The surface that the binder covered on RlpA, a bacterial endolytic peptidoglycan transglycosylase, was made of short stretches of strand and the loops beside them. It mixed aromatic and aliphatic side chains with charges of both signs. The binder was a nanobody (VHH) of 114 residues, numbered here sequentially along the chain, as is the target. All structures and all effects on binding described below came from computation, and none was measured.

The target sequence was: MKKLSLTITIFVLAMLTGCSSTLTTGSPKTIAYSKSHDLVGEASWYGSKYNGKRTASGETYNMRAYTAAHKTLPFGTVVRVTNTVNNKSVDVKINDRGPFVRGRIIDLSQKAFEQIGSTNKGVVPVRIDILDDSNTFRYKH

The starting nanobody was: QVQLVESGGGLVQVGGSLRLSCVVSGSYENFWLQGWYRQAPGKRREMVADIFGSGNTKYAGSVKGRFTISRDNAKKTSYLQMNNVKPEDTGVYYCRLLTEEQYWGQGTQVTVSS

Predicted complex (target, then binder):
Amino acid sequence: MKKLSLTITIFVLAMLTGCSSTLTTGSPKTIAYSKSHDLVGEASWYGSKYNGKRTASGETYNMRAYTAAHKTLPFGTVVRVTNTVNNKSVDVKINDRGPFVRGRIIDLSQKAFEQIGSTNKGVVPVRIDILDDSNTFRYKH
Amino acid sequence: QVQLVESGGGLVQVGGSLRLSCVVSGSYENFWLQGWYRQAPGKRREMVADIFGSGNTKYAGSVKGRFTISRDNAKKTSYLQMNNVKPEDTGVYYCRLLTEEQYWGQGTQVTVSS
Repeated sequence: MKKLSLTITIFVLAMLTGCSSTLTTGSPKTIAYSKSHDLVGEASWYGSKYNGKRTASGETYNMRAYTAAHKTLPFGTVVRVTNTVNNKSVDVKINDRGPFVRGRIIDLSQKAFEQIGSTNKGVVPVRIDILDDSNTFRYKH
Repeated sequence: QVQLVESGGGLVQVGGSLRLSCVVSGSYENFWLQGWYRQAPGKRREMVADIFGSGNTKYAGSVKGRFTISRDNAKKTSYLQMNNVKPEDTGVYYCRLLTEEQYWGQGTQVTVSS
């Protein structure tokens, strides 16, 4: 198993290191990367019965943590999810895959959803802004 | 318990400078971001600057070029250097830490006088 190290990323000074790296620190900030992910749609949330279960990233779902599921964003991506009706936002790390329901683009932890809407409503319309993708190298996808 | 304590707020004249500090106490493993937010009287709390675990930064457009966020990892402290302050920079400044959980400081008042 090969762990690609990262990242000092940015510079010419890595000229000699060729292949050591770095491959991916910060990688998903491009306009092309944004276009390959669902970033506008509906958000829902995990029910409490999932608390303590393993997510697709291998982390444990904690309903009080600021985490979310997304179909394609790399694990470790930090995003801002904005409810487009009330303009409230919440920041979460992607650590799971899904939802696989038409029209839904993200399932938030219960705590995260509560920052932008009432759990009684079930779903809310959202947009997603990618904030940081520099730690995605810590995960296998 | 993780706690955040801001300091360095106060009165500053238009065009002046001020440096805010936020010390994080307690244990946490990896942070995703540390940031500064502000709330002016009668307005919603707004993002001012974020610094991520990578060292990358983001700024609100209204402060870009005037404010700088930095972090001393050994001291678990973030700093907001506020230069060329304007009246609209007046407000309560809150530091924020995002890990698996979100933590806010109590806030420190900044007042820009003309």

In the starting model, CDR1 laid Trp32 against the target's Tyr66, Val78 and Lys93. CDR2 met the target's segment from Leu131 to Ser134, while CDR3 gathered around its Ala65 and Tyr66. The binder's Asp50 and Arg96 formed salt bridges with the target's Arg80 and Asp91, respectively, and the framework residue Tyr37 also hydrogen-bonded to Arg80. Each design was made from the running best, initially this nanobody, and compared with it.

The first design combined two replacements in CDR2, F52L and K58R. Phe52 had packed against the target's Leu131 and Asp132, and Lys58 against Leu131. In simulations of the complex, the variant was predicted to bind less favorably than the running best. It could not be placed on the target with confidence, so its new contacts were unknown. Leucine may have covered the patch less well than a flat aromatic ring, although the arginine could also have been responsible.

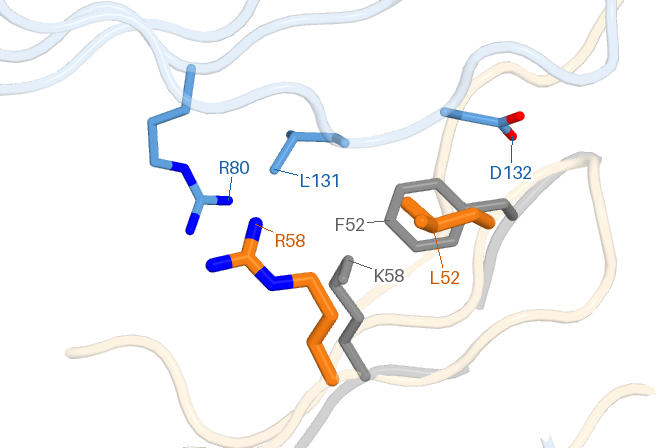
F52L and K58R near the target's Arg80, Leu131 and Asp132, with old side chains in gray, new ones in orange and target residues in blue. Throughout, dashed lines are the polar contacts of just the one model drawn; the discussion ignores those that don't recur across predictions.

The replacement N56Q lengthened a CDR2 amide that had only grazed the target's Asp132 and Ser134. The variant was predicted to bind the target worse, and its position was uncertain. The faint contacts of the asparagine did not explain the loss.

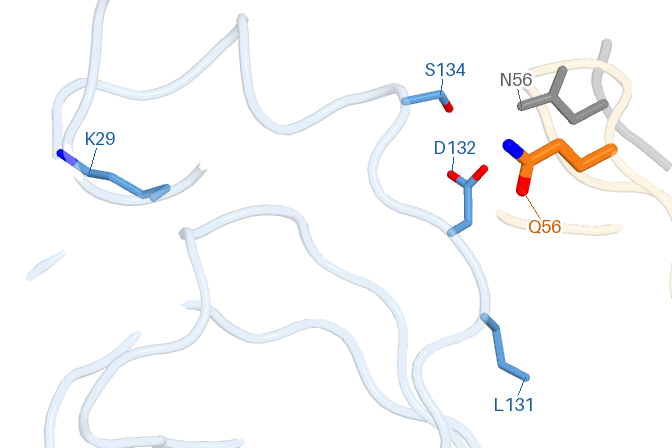
N56Q near the target's Leu131, Asp132 and Ser134.

In CDR3, L98S and Q102T were made together. Both original residues had rested on the target's Tyr66, and Leu98 also lay against its Asp91. When the pair was introduced into the running best, predicted binding declined sharply, and no reliable arrangement of the complex emerged. Shortening both side chains probably withdrew cover from the tyrosine ring, though the share of each was unknown.

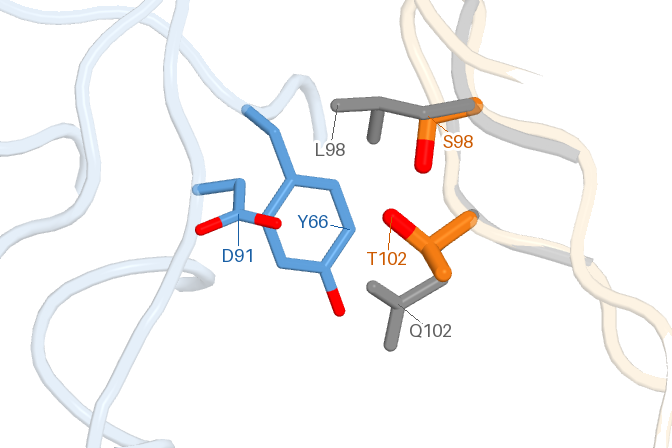
L98S and Q102T with the target's Tyr66 and Asp91.

The replacement E100Y altered a CDR3 glutamate that packed on the target's Ala65, shared a backbone hydrogen bond with Tyr66 and sat near the like charge of Glu59. Computation classed it as roughly neutral for affinity. Tyr100 kept the backbone bond, hydrogen-bonded to Glu59 and packed against Glu59, Ala65 and Thr67. Exchanging an apparent repulsion for new contacts thus brought no clear gain, perhaps because water had already screened the charges. The starting nanobody remained the running best.

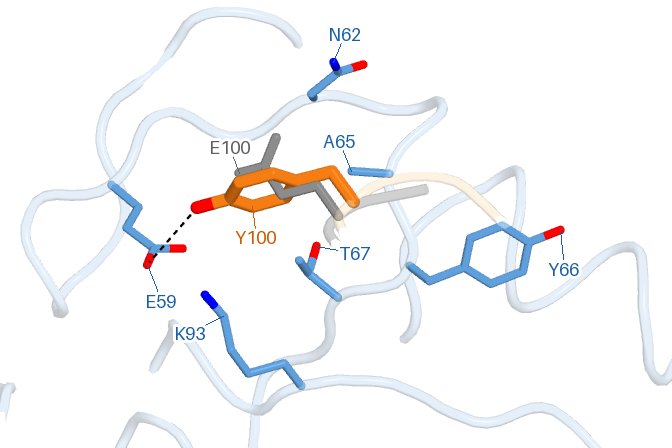
E100Y among the target's Glu59, Ala65, Tyr66 and Thr67.

At the base of CDR2, D50S changed the aspartate that paired with the target's Arg80. Following this replacement, the nanobody was expected to bind more weakly, and the model did not settle on a trustworthy orientation. A short, neutral serine cannot form a salt bridge. The acid may also have helped offset the repulsion between Arg80 and the binder's nearby Arg96.

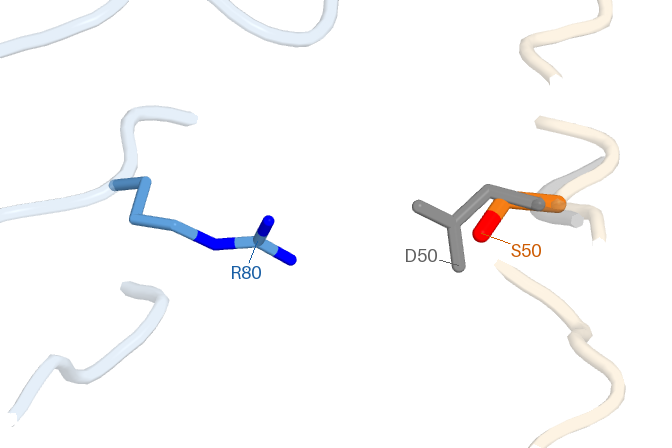
D50S beside the target's Arg80.

The next design joined W32Y in CDR1 to N56R in CDR2. Trp32 had packed on the target's Tyr66, Val78 and Lys93, whereas Asn56 had only brushed Asp132 and Ser134. In simulations, this variant was predicted to bind more favorably, and it became the running best with both replacements. Tyr32 retained the packing on Val78 and Lys93 and hydrogen-bonded to the backbone of Tyr66. Arg56 made only glancing contact with Leu131, and the binder's Glu100 gained a salt bridge to Lys93. A smaller ring tipped with a hydroxyl plausibly suited a site offering both nonpolar surface and a backbone partner, but neither replacement was tested alone.

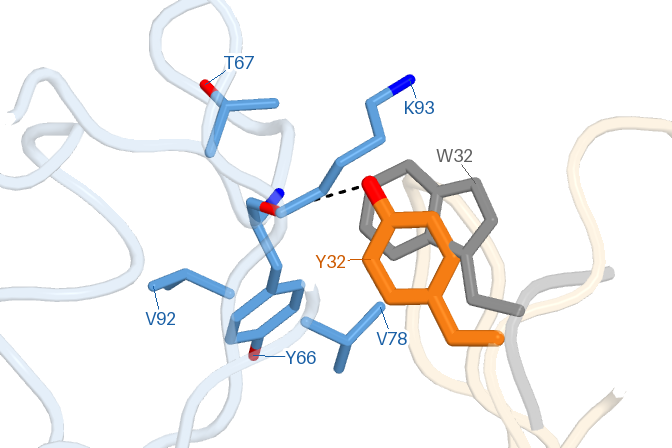
W32Y among the target's Tyr66, Val78, Val92 and Lys93.

K58G and L98I were then combined. By this stage Lys58 scarcely reached the target's Leu131, while Leu98 still packed on Tyr66 and Asp91. The variant was predicted to bind much worse and had no dependable placement. Isoleucine branches closer to the backbone than leucine and may have fitted poorly against the ring. Alternatively, glycine may have loosened the strand that supports CDR2.

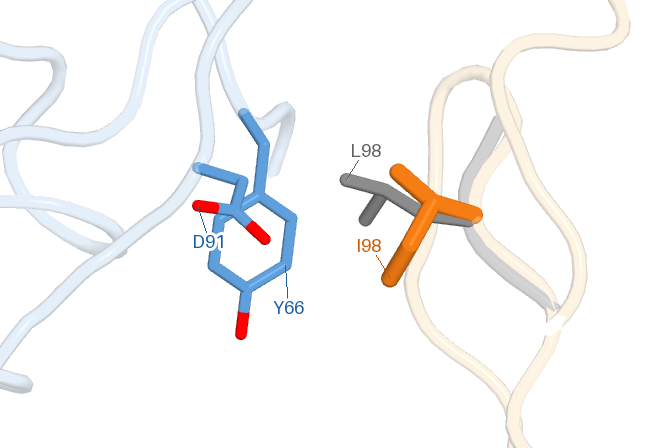
L98I with the target's Tyr66 and Asp91.

The single replacement L98M changed the same leucine, which lay against the target's Tyr66 and Asp91. When it was introduced into the running best, predicted binding improved greatly, and the methionine was carried forward. Met98 packed on Tyr66 but no longer on Asp91. Elsewhere, the binder's Asn30 gained a hydrogen bond to Lys93, Ser54 gained a backbone hydrogen bond to Asp132, and Glu100 packed against Thr67. Methionine is unbranched and flexible, and its sulfur interacts well with aromatic rings. It may have followed the tyrosine's surface without crowding the aspartate, letting the other loops settle more closely.

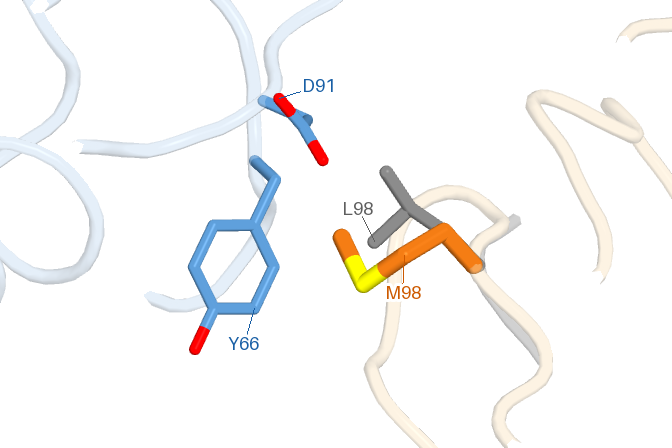
L98M with the target's Tyr66 and Asp91.

L33R in CDR1 was paired with E101I in CDR3. Leu33 had lightly touched the target's Arg80, Asp91 and Leu131, and Glu101 had just reached Tyr66. The pair was classed as strongly reducing the computed affinity, and the binding mode was left unresolved. An arginine at position 33 would have added bulk and positive charge near the target's Arg80, a plausible cost, although the loss of Glu101 could not be excluded as the cause.

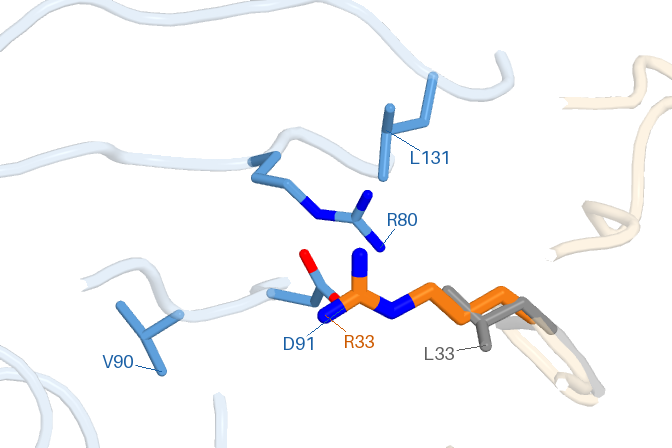
L33R near the target's Arg80, Asp91 and Leu131.

Another design restored the original asparagine through R56N and added E100Q. Arg56 had skimmed the target's Ile130 and Leu131. Glu100, still near Glu59, had held the backbone bond with Tyr66, the packing on Thr67 and the salt bridge to Lys93. Following these replacements, the nanobody was expected to bind far more weakly, and its contacts could not be assigned. Loss of the salt bridge was a reasonable explanation, consistent with tyrosine having been tolerated before that bridge appeared. Arg56 might also have mattered more than its contacts suggested.

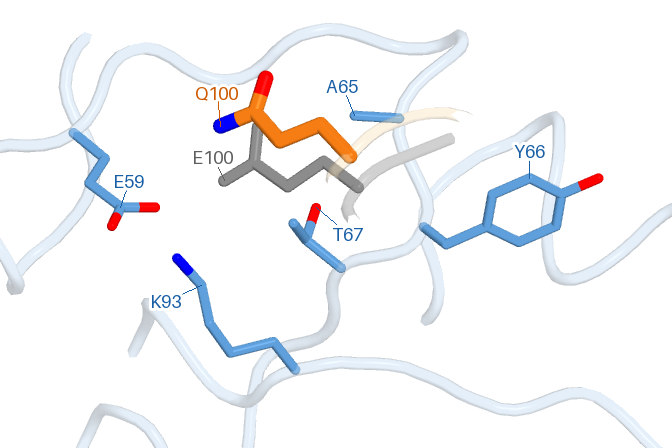
E100Q among the target's Glu59, Tyr66, Thr67 and Lys93.

F52N, made alone, put a small amide in place of the ring that packed on the target's Leu131 and Asp132. In simulations, the variant was predicted to bind far less favorably than the running best and found no well-defined position. The result pointed to Phe52 itself, probably because asparagine could not supply a broad nonpolar face for the target's leucine.

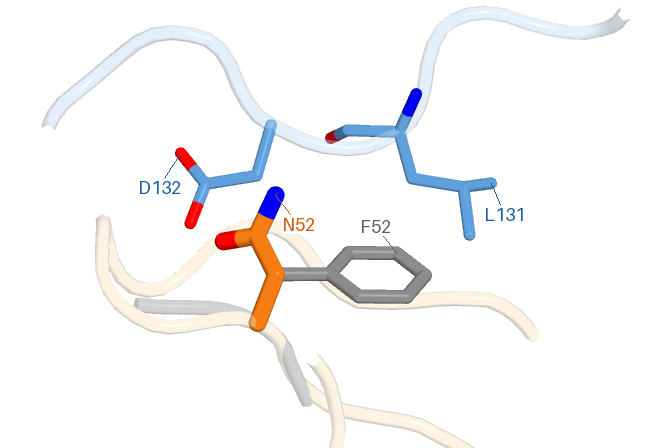
F52N beside the target's Leu131 and Asp132.

Both positions were revisited with F52I and E100Y. Phe52 had covered the target's Leu131 and Asp132, and Glu100 had engaged Tyr66, Thr67 and Lys93. The variant was predicted to bind much worse, with little certainty about where it sat. Isoleucine, like leucine earlier, may have been nonpolar enough but poorly shaped to replace the ring. E100Y had been neutral in the starting nanobody, yet here it also removed a salt bridge, so either change could have contributed.

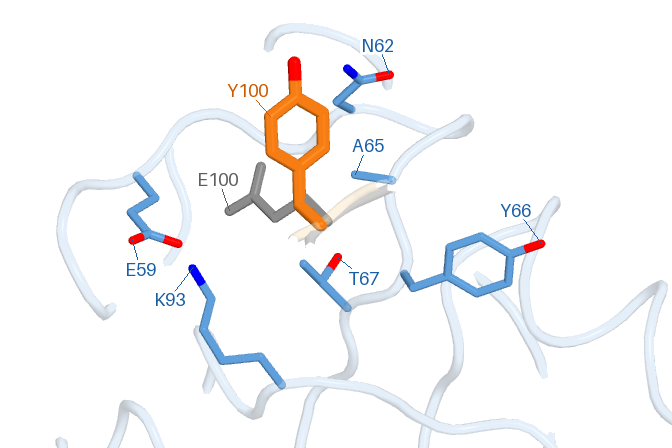
E100Y near the target's Glu59, Tyr66, Thr67 and Lys93.

R56W was combined with Q102G. Arg56 had lain at the edge of the target's Ile130 and Leu131, and Gln102 had packed on Tyr66. When these replacements entered the running best, predicted binding fell steeply, and the modelled complex was too uncertain to interpret. Glycine would have removed a side chain from the tyrosine and made CDR3 more flexible, while tryptophan may have been hard to accommodate in CDR2. The two effects were not separated.

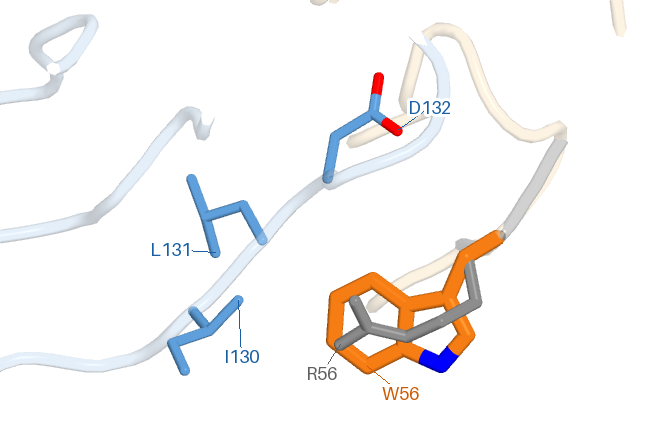
R56W near the target's Ile130, Leu131 and Asp132.

Y32I and D50Y were made together. Tyr32 had hydrogen-bonded to the backbone of the target's Tyr66 and by now packed on Val78, Val92 and Lys93, while Asp50 had paired with Arg80. The calculation placed this variant among those that greatly reduced affinity, and it gave no credible docking geometry. Isoleucine lacked both ring and hydroxyl, and tyrosine at position 50, like serine before it, lacked the charge. Either loss might have sufficed.

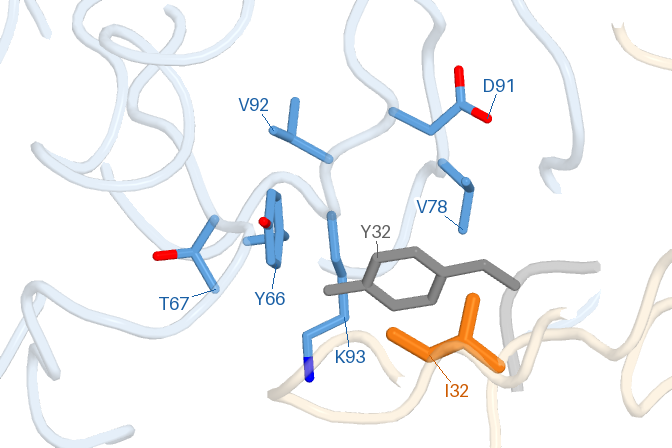
Y32I among the target's Tyr66, Val78, Val92 and Lys93.

Y32Q changed only the tyrosine that bonded to the target's Tyr66 backbone and rested on Val78, Val92 and Lys93. Following this replacement, the nanobody was expected to bind much more weakly, and its orientation was again in doubt. Glutamine can form hydrogen bonds, so polarity alone seemed insufficient. The rigid ring probably both filled the site and held the hydroxyl in position.

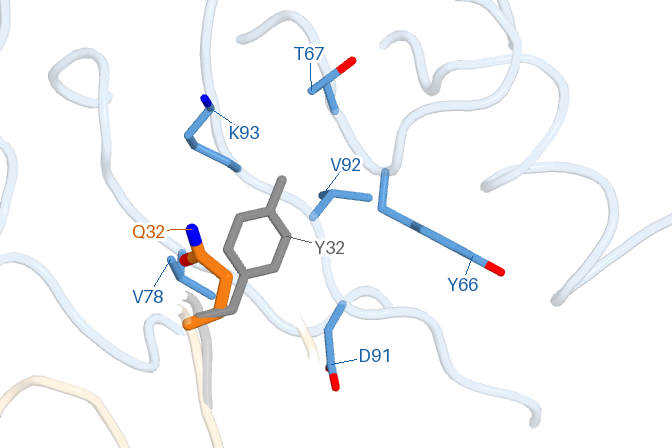
Y32Q among the target's Tyr66, Val78, Val92 and Lys93.

The best design overall carried W32Y, N56R and L98M. It was predicted to bind far better than the starting nanobody, through a confidently modelled interface.

Its sequence was: QVQLVESGGGLVQVGGSLRLSCVVSGSYENFYLQGWYRQAPGKRREMVADIFGSGRTKYAGSVKGRFTISRDNAKKTSYLQMNNVKPEDTGVYYCRLMTEEQYWGQGTQVTVSS

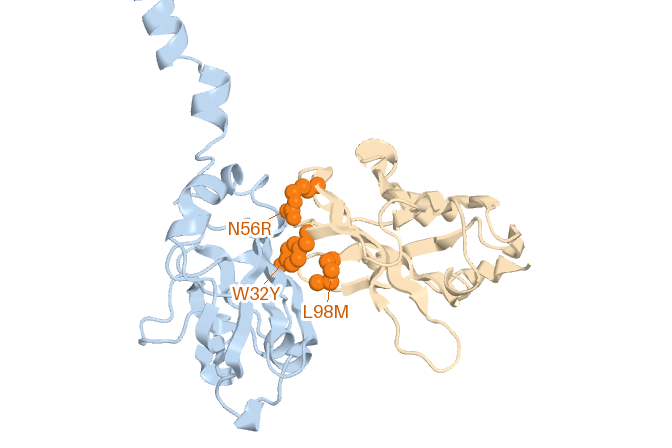
The whole final complex, with the target in pale blue, the binder in pale orange and the side chains that differ from the start as orange spheres.

Taken together, the predictions favored a binder that surrounded the target's Tyr66, with a flexible methionine at position 98, Gln102 packed alongside, and a tyrosine at position 32 that bonded to the target's backbone while covering Val78, Val92 and Lys93. They favored an aromatic ring at position 52 against Leu131 and Asp132, where the backbone of the binder's Gly53 and Ser54 added hydrogen bonds to Asp132 and, from Ser54, to Ser134. Around this packing, the preferred design matched charges: Asp50 to the target's Arg80, the unvaried Arg96 to Asp91, and Glu100 to Lys93, which also hydrogen-bonded to the binder's Asn30.

The predictions argued most directly against small or flexible polar side chains in place of the rings at positions 32 and 52, and against losing the acid at position 50. On the weaker evidence of paired replacements, they also disfavored aliphatic substitutes for those rings, short or beta-branched residues at positions 98 and 102, added positive charge near the target's Arg80, and removal of Glu100 once it had paired with Lys93.